# Mutating a nanobody against a YlxR domain protein

The starting design is a 118-residue nanobody directed at a YlxR domain-containing protein from the Terrabacteria group.

Target sequence: MKHVPLRMCVACRKRRPKGELLRVVLTEGGFLLDPTGKLPGRGAYVCPDNPDCWTEKKLRRFAGGRAKALSEALMAHLGGKDGQNTHLPAG

Starting nanobody: EVQLVESGGGLVQPGGSLRLSCTASGMISSSDLMGWYRQAPGNQRELAATIMGNGNTLYADSVKGRFTISRDKNTVYLQMNSLKPEDTAVYYCHLALYTIKSPSPEYWGQGTQVTVSS

This is the structural model for those sequences.
Amino acid sequence: MKHVPLRMCVACRKRRPKGELLRVVLTEGGFLLDPTGKLPGRGAYVCPDNPDCWTEKKLRRFAGGRAKALSEALMAHLGGKDGQNTHLPAG
Amino acid sequence: EVQLVESGGGLVQPGGSLRLSCTASGMISSSDLMGWYRQAPGNQRELAATIMGNGNTLYADSVKGRFTISRDKNTVYLQMNSLKPEDTAVYYCHLALYTIKSPSPEYWGQGTQVTVSS
């Protein structure tokens, strides 16, 4: 635990600690966002904090025909931030 | 704090069906994973099925075509058809929350016994 492995974001190619990246697993006809890092299957890592990493173009090499749907899911989920998913007057 | 409440286990004959359900208390998002892991005696806990809030699923090869996972907001269901003795295990509801700040939290139910026997 004191040593954290690095992984490369498939979109921007920067290396970051594995825990700072979101793992995406391709499935038959779809994908899962994998917060555990442990789901079986073919996966890759994406920056969860940089919208420039969520474009269809940058995701196509990894996700192929699923790149548009993956881009939309990342933008909807990560662009909206749900870390404060509580009942707030301003939110 | 998130709590998981499971139900639906039991004893069934081979070829029978069971439906498990699990409800999470608390706030979860469409990108969080809910699902089921199982553990037979003497074995490690293994994934059976998991589902993201958008409906995308992942199944273990051993259950494909026989188990169907579905999700309605904070409740996940596992329909288990064509049950075999090899499916006998304790089934644990699992929730993995996505957070930007590591580590991502994981939560487990108490487990429900499924026994498939003549």
């Amino acid at each position: 635990m004191k040593h954290v492995p690095l992984r490369m974001c498939v979109a921007c190619r920067k290396r970051r600690p594995k825990g700072e990246l979101l793992r995406v697993v391709l499935t038959e006809g779809g994908f899962l966002l994998d917060p555990t890092g442990k789901l079986p299957g073919r996966g890759a890592y994406v920056c969860p904090d940089n919208p420039d990493c969520w474009t269809e173009k940058k995701l196509r090499r990894f996700a192929g025909g699923r790149a548009k749907a993956l881009s939309e899911a990342l933008m909807a989920h990560l662009g909206g931030k749900d870390g404060q998913n509580t009942h707030l007057p301003a939110g | 704090e998130v709590q998981l409440v499971e139900s639906g286990g039991g004893l069934v004959q081979p070829g029978g069906s069971l439906r498990l359900s699990c409800t999470a208390s608390g706030m979860i998002s469409s990108s969080d994973l809910m699902g089921w892991y199982r553990q037979a005696p003497g074995n490690q806990r293994e994934l059976a099925a998991t589902i993201m809030g958008n409906g995308n699923t992942l199944y273990a090869d051993s259950v494909k075509g026989r188990f169907t996972i579905s999700r309605d907001k904070n409740t996940v269901y596992l329909q288990m058809n064509s049950l075999k003795p090899e499916d006998t295990a304790v089934y644990y509801c699992h929730l993995a929350l996505y957070t930007i700040k590591s580590p991502s939290p994981e939560y487990w139910g108490q487990g429900t016994q499924v026994t498939v026997s003549s």

Numbering runs sequentially along each chain, without an antibody scheme. All structures and effects on binding here are computed predictions, and none has been measured.

The nanobody sits over a largely hydrophobic surface. Its CDR2 covers the target strand carrying Phe31, Leu32 and Leu33, its CDR1 and CDR3 flank the target's Pro35 loop and reach the helix at His77, and its framework Leu47 meets target Pro40.

Each step is compared with the parent sequence, the best design so far. Mutations are carried forward only when their variant becomes the new parent.

## Step 1: Thr50Met + Glu106Asn

Thr50 in CDR2 rests against target Leu39, and Glu106 in CDR3 against target Thr36. It would seem that the pair leaves predicted affinity far lower. No reliable pose emerges. Methionine may be too long for its space, but the two mutations cannot be judged separately.

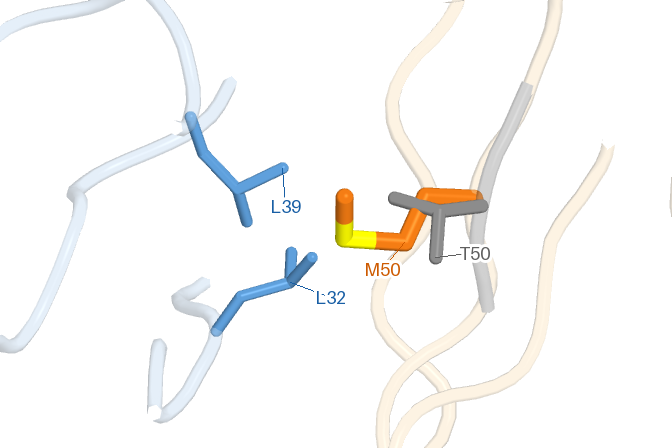
Thr50Met laid onto the parent's pose near target Leu32 and Leu39, with the old side chain gray, the new one orange and target residues blue. Only one of the repeated predictions is pictured each time, with dashes for its possible hydrogen bonds; the text follows the consensus of the predictions, so the two can differ.

## Step 2: Leu33Phe

The nanobody's Leu33, in CDR1, lies among target Leu32, Pro35 and Leu39. In the prediction, Leu33Phe seems to hurt binding severely, and the complex has no dependable arrangement. Phenylalanine is also hydrophobic, so the likely trouble is fitting a larger, rigid ring into the same space.

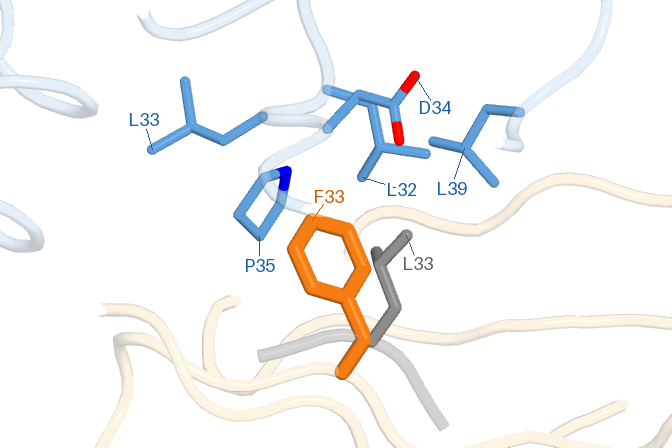
Leu33Phe beside target Leu32, Pro35 and Leu39.

## Step 3: Ser31Asp + Leu33Ser

Ser31 in CDR1 hydrogen-bonds to target His77, while nanobody Leu33 occupies its hydrophobic niche. The modelled grip of this variant loosens greatly, and its placement is uncertain. Serine probably leaves the niche underfilled, though the new charge at position 31 may also contribute.

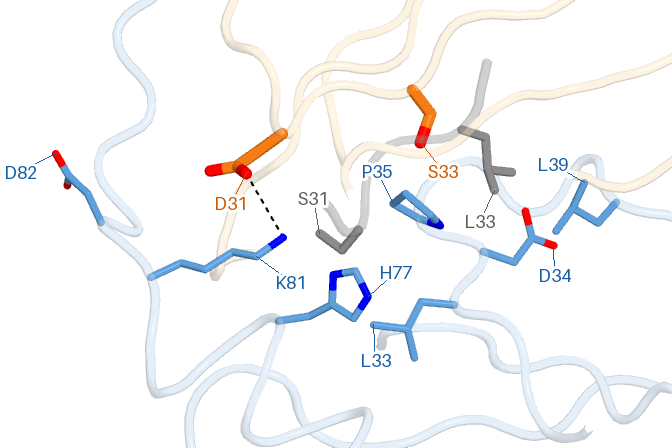
Ser31Asp + Leu33Ser with target Pro35, Leu39 and His77.

## Step 4: Asn56Tyr

Asn56 in CDR2 hydrogen-bonds to the backbone of target Phe31. Asn56Tyr appears to leave computed affinity much lower. The tyrosine leans against Phe31 without making that bond, and the nanobody shifts. A short amide seems better suited than a ring to pairing with this strand's backbone.

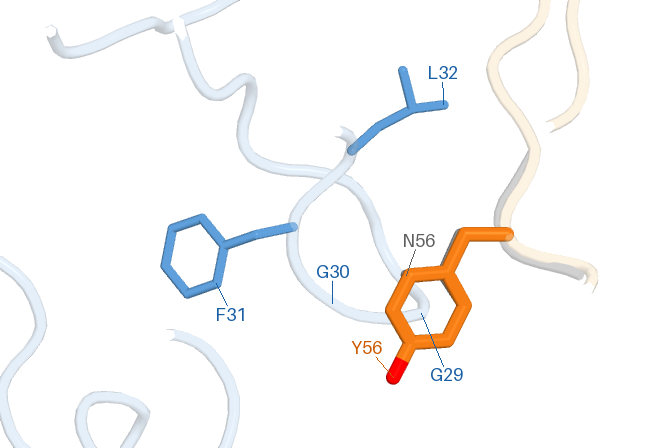
Asn56Tyr beside target Gly29, Gly30, Phe31 and Leu32.

## Step 5: Leu33Ile + Asn56Phe

Nanobody Leu33 touches target Leu32, Pro35 and Leu39, and Asn56 bonds to the target strand. Together these mutations are predicted to hurt binding badly, leaving no trustworthy pose. Phenylalanine's side chain cannot form the hydrogen bond, which may be explanation enough, so the effect of isoleucine remains unknown.

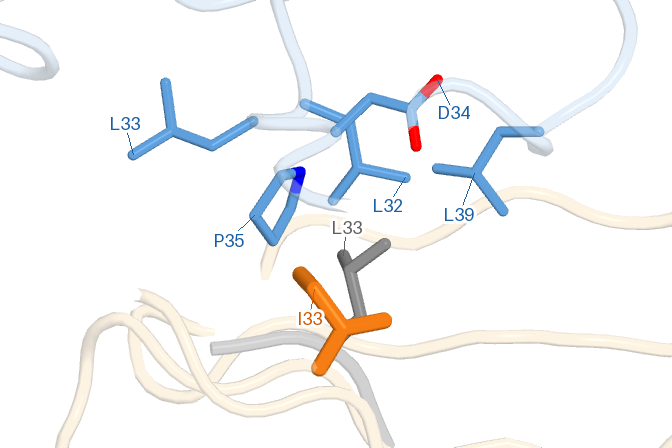
Leu33Ile near target Leu32, Pro35 and Leu39.

## Step 6: Asn56Thr + Leu58Ile

Next to the backbone bond of Asn56, CDR2's Leu58 contacts target Thr27, Leu32, Leu39 and Pro40. The variant's predicted hold on the target loosens. Ile58 keeps those neighbors and adds Val25, while Thr56 only touches Leu32. The missing hydrogen bond is the likelier cause, although neither mutation is isolated.

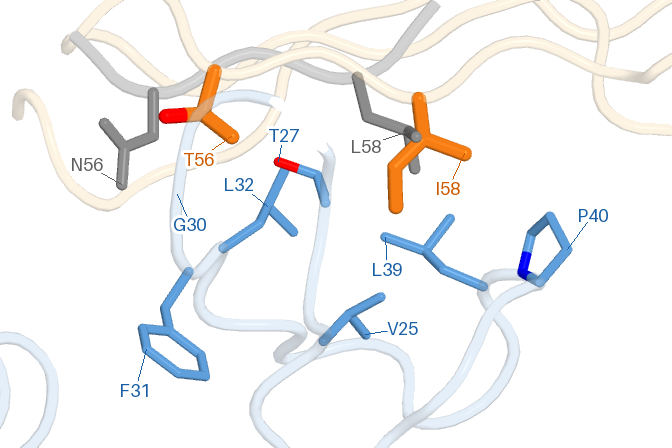
Asn56Thr + Leu58Ile among target Val25, Thr27, Phe31, Leu32, Leu39 and Pro40.

## Step 7: Ser102Thr + Glu106Tyr

In CDR3, Ser102 has no lasting target contact, and Glu106 lies against target Thr36. It would seem that these mutations leave modelled affinity far lower, with no convincing pose. Both variants that replace Glu106 fare poorly, suggesting that it matters, but each carries a second mutation.

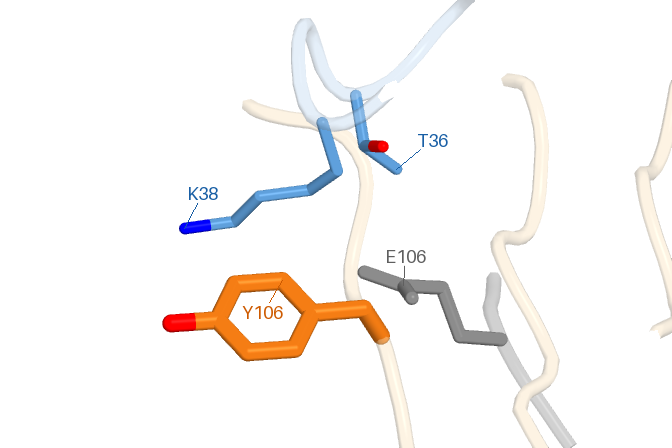
Glu106Tyr near target Thr36 and Lys38.

## Step 8: Ser31Tyr + Leu97Ser

Ser31 bonds to target His77, and Leu97 in CDR3 only grazes target Pro35. This pair seems to help predicted binding, and the variant becomes the parent sequence.

Tyr31 gives up the hydrogen bond but spreads across target Leu33, Ala73, Ala76 and His77, while Ser97 still just brushes Pro35. The pose shifts: nanobody Met52 gains target Phe31, Asn74 gains target Ala90, and Tyr98 trades target His77 for Pro48. A broad ring plausibly suits the helix face, where small alanines leave room, though this step alone cannot assign the credit.

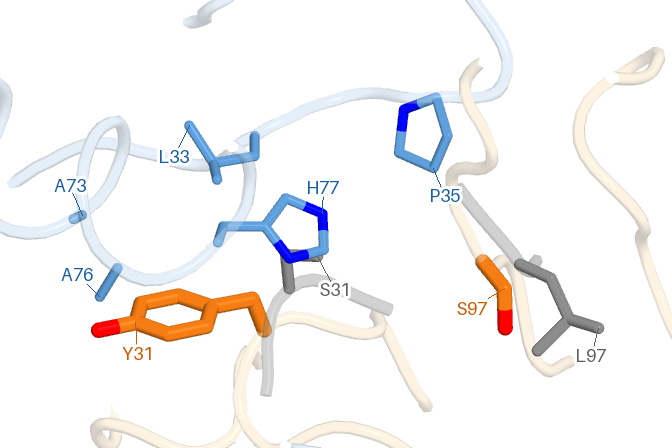
Ser31Tyr + Leu97Ser with target Leu33, Pro35, Ala73, Ala76 and His77.

## Step 9: Tyr31Lys + Tyr98Phe

Tyr31 covers the helix face, and Tyr98 in CDR3 meets target Leu22, Pro35, Pro48 and Leu78. The computed grip of this variant weakens. Lys31 reaches target His77 and Asp82 but abandons Leu33 and the alanines. Phe98 loses Pro48 and gains target Leu33 and His77. Since position 98 stays well surrounded, the lost ring at 31 is the more plausible cause.

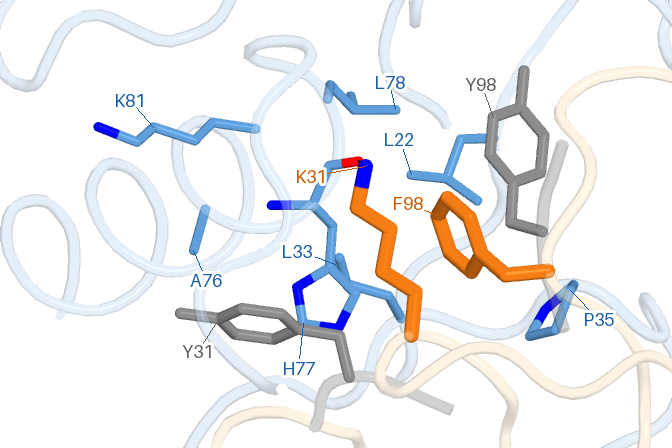
Tyr31Lys + Tyr98Phe with target Leu22, Leu33, Pro35, His77 and Leu78.

## Step 10: Ile100Lys

Ile100 in CDR3 makes only glancing contact with target Pro48, Leu78 and Lys81. Ile100Lys appears to leave predicted affinity higher, and it joins the parent sequence. The contacts do not explain the gain: Lys100 has no steady partner here, Tyr98 loses target Pro35, and Asn74 loses target Ala90. A charged side chain may simply suit a position that is hardly buried.

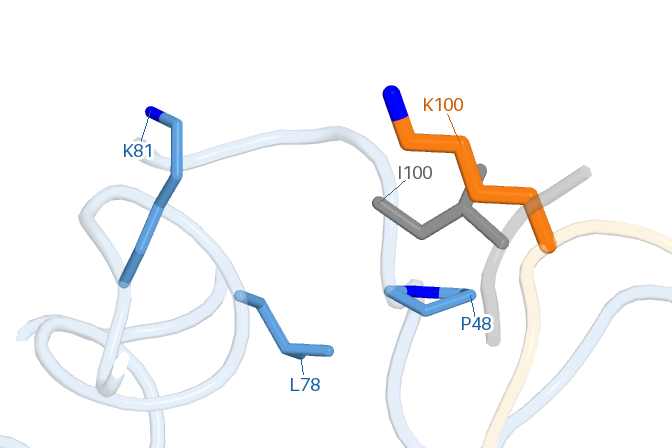
Ile100Lys near target Pro48, Leu78 and Lys81.

## Step 11: Thr50Trp + Leu58Met

Thr50 and Leu58 both touch target Leu39, with Leu58 also meeting Thr27, Leu32 and Pro40. The combination is expected to hurt binding greatly, and it yields no credible pose. Tryptophan probably crowds the space around Leu39, although methionine may share the blame.

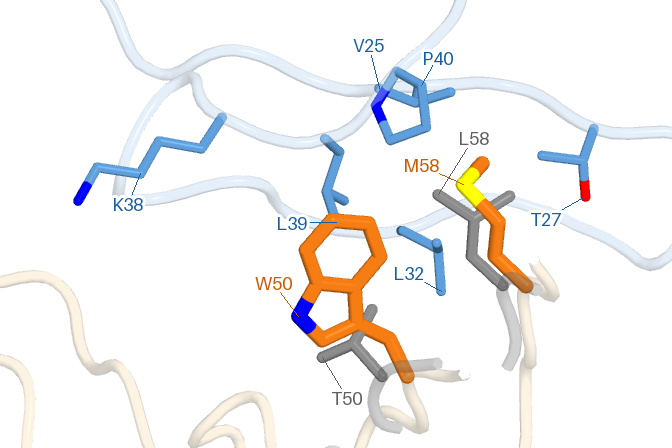
Thr50Trp + Leu58Met near target Thr27, Leu32, Leu39 and Pro40.

## Step 12: Gly53Asp

Gly53 in CDR2 has no consistent target partner. The modelled grip of the Gly53Asp variant neither tightens nor loosens appreciably, so the parent stays. Asp53 skims target His77 and the pose shifts. Met52 gains His77 and Tyr98 bonds to the backbone of target Leu33, while Tyr31 loses target Leu33 and Ala73 and nanobody Leu33 loses target Leu32. These changes may roughly cancel.

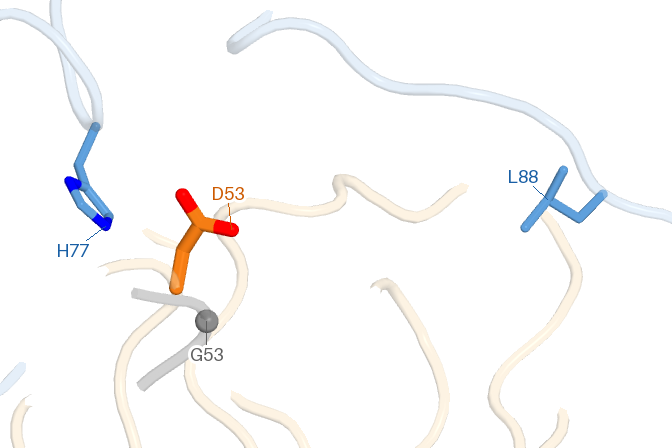
Gly53Asp near target His77 and Leu88.

## Step 13: Thr57Ala + Pro105Thr

Thr57 in CDR2 lightly brushes target Thr27 and Leu32, and Pro105 in CDR3 makes no steady contact. It would seem that the pair leaves computed affinity higher, and both enter the parent sequence.

Neither new residue gains a partner, but Tyr98 regains target Pro35, and nanobody Ser104 hydrogen-bonds to that proline's backbone. Removing Pro105 may let CDR3 settle against the target loop, though a contribution from Ala57 cannot be excluded.

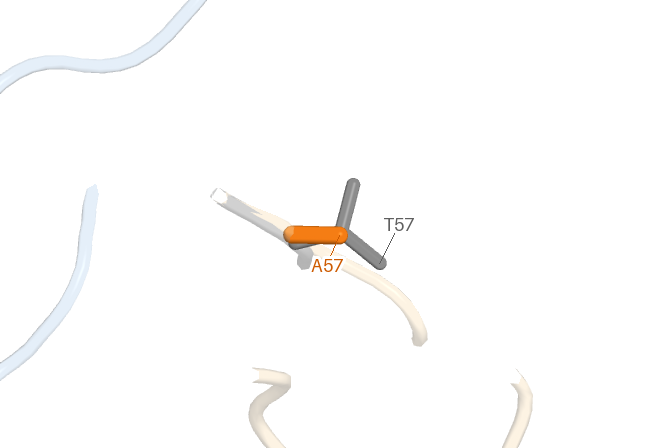
Thr57Ala, with no target residue close enough to be drawn.

## Step 14: Tyr31Ser

This mutation restores the original serine where Tyr31 covers target Leu33, Ala73, Ala76 and His77. The reversal seems to hurt predicted binding. Ser31 recovers its bond to His77 but reaches none of the others, and Glu106 loses target Thr36. As a single change, it shows that tyrosine is favored here, probably for the surface it covers.

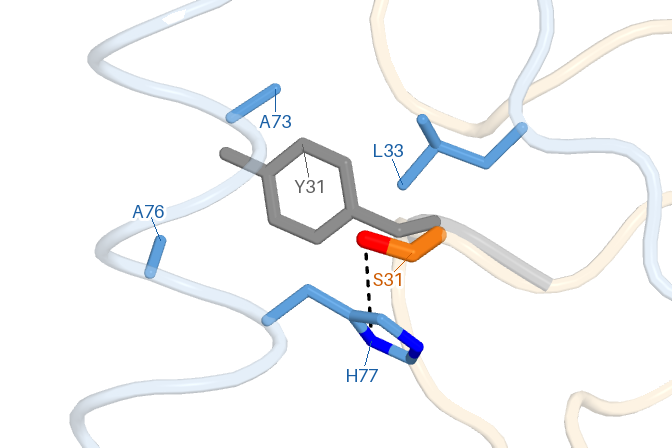
Tyr31Ser beside target Leu33, Ala73, Ala76 and His77.

## Step 15: Tyr31Met + Ala96Ile

Tyr31 lies on the helix, and Ala96 in CDR3 sits against target Pro35. The variant's predicted grip loosens sharply. Met31 keeps target Leu33 and His77 but misses the alanines. Ile96 touches Pro35 and Thr36, while nanobody Leu33 loses Pro35 and Thr50 loses target Leu39. The bulkier isoleucine may push the target loop away, compounding the loss of the ring.

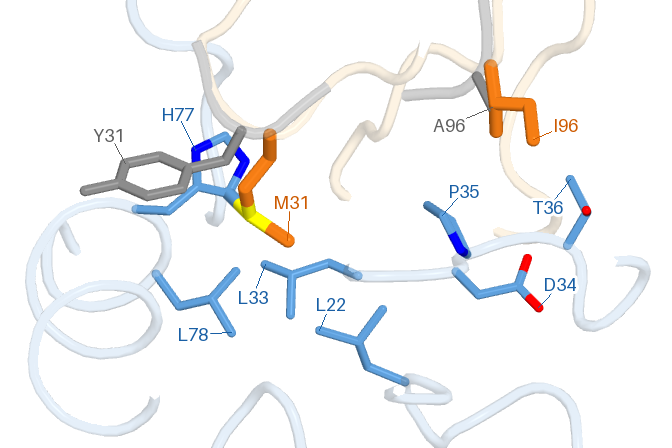
Tyr31Met + Ala96Ile with target Leu33, Pro35, Thr36 and His77.

## Step 16: Ser29Asn + Tyr98Trp

Ser29 in CDR1 hydrogen-bonds to target His77, and Tyr98 contacts target Leu22, Pro35, Pro48 and Leu78. These mutations appear to leave modelled affinity lower. Asn29 keeps the bond and also rests against His77, and Trp98 retains the same neighbors, so the contacts offer no clear explanation.

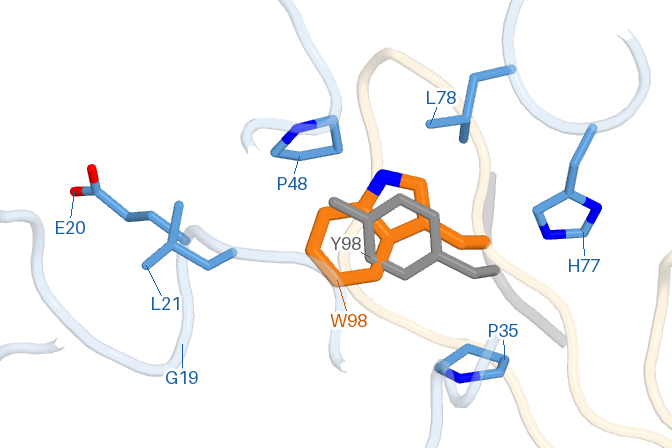
Tyr98Trp near target Pro35, Pro48, His77 and Leu78.

## Step 17: Asn56Tyr

In the current parent, Asn56 still bonds to the backbone of target Phe31. Asn56Tyr is predicted to hurt binding severely in this setting too. Tyr56 lies against target Gly29 and Gly30 and bonds to the Gly29 backbone. Meanwhile Met52 loses target Phe31, Tyr31 loses target Leu33, and Glu106 loses target Thr36. A bond elsewhere apparently cannot replace the one to Phe31.

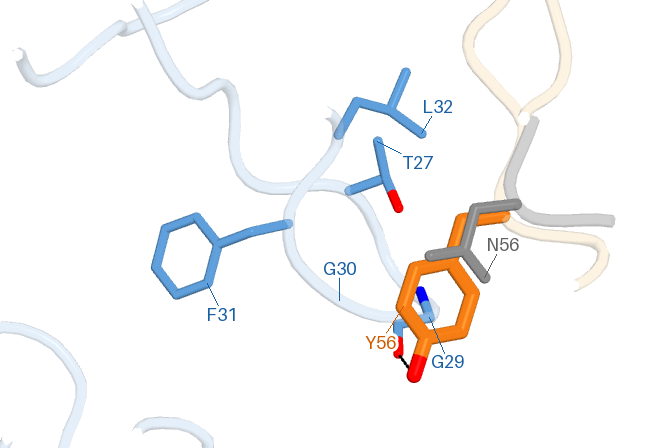
Asn56Tyr beside target Gly29, Gly30, Phe31 and Leu32.

## Step 18: Thr50Asp + Lys100His

Thr50 touches target Leu39, and Lys100, in the current parent, lies against target Leu78 and bonds to its backbone. The computed grip of this variant loosens drastically, with no reliable pose. Aspartate puts a charge beside a hydrophobic residue, and histidine may be too short to keep lysine's bond. Either could be responsible.

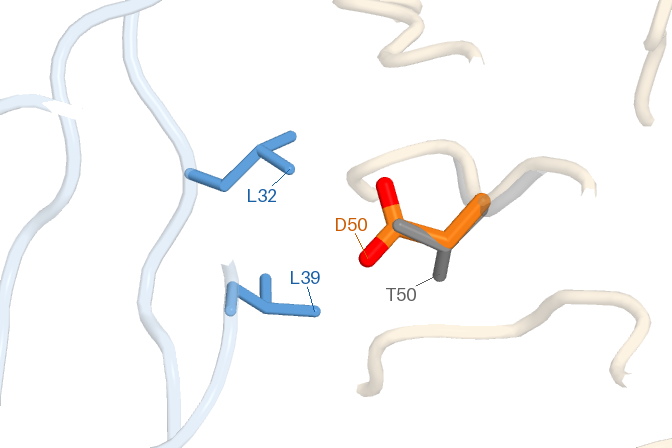
Thr50Asp laid onto the parent's pose near target Leu32 and Leu39.

## The resulting design

The best design is the parent established in step 13, carrying Ser31Tyr + Thr57Ala + Leu97Ser + Ile100Lys + Pro105Thr. It is predicted to bind far better than the starting design, and its interface is modelled with confidence.

Final nanobody: EVQLVESGGGLVQPGGSLRLSCTASGMISSYDLMGWYRQAPGNQRELAATIMGNGNALYADSVKGRFTISRDKNTVYLQMNSLKPEDTAVYYCHLASYTKKSPSTEYWGQGTQVTVSS

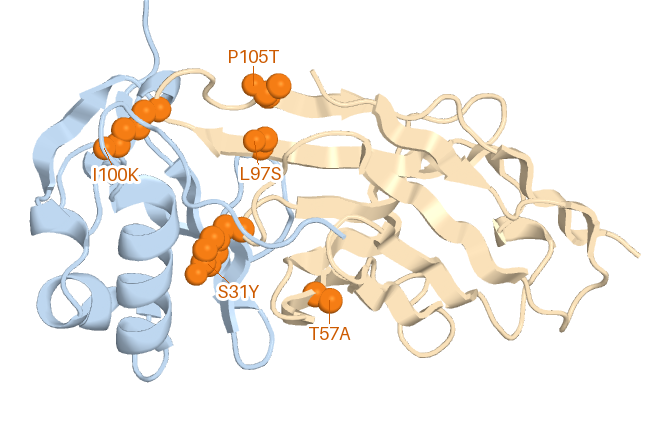
The whole final complex, with the target pale blue, the nanobody pale orange and side chains that differ from the start as orange spheres.

## What this target wants from a binder

The predictions favor closely fitted side chains over the target's hydrophobic patch of Leu32, Pro35, Leu39 and Pro40. The nanobody supplies Leu33, Leu47, Thr50, Met52, Leu58 and a small Ala96. Phenylalanine at 33 is strongly disfavored. Variants with bulk or charge at 50, serine at 33 or isoleucine at 96 also fare poorly, though always alongside another mutation.

At the edges, the predictions favor Asn56 for its bond to the target's Phe31 backbone, and tyrosine at 31 to cover the helix from Ala73 to His77. No replacement tried for either does as well. Tyr98 bridges target Leu22, Pro35, Pro48 and Leu78, and both it and Glu106 are best kept, on weaker evidence.

Room for improvement appears to lie around this core, with lysine in place of a barely buried isoleucine at 100, and the Ala57 and Thr105 pair, with which Ser104 reaches the target's Pro35 backbone. What the predictions most consistently disfavor is crowding the hydrophobic center or giving up the bond to the target strand.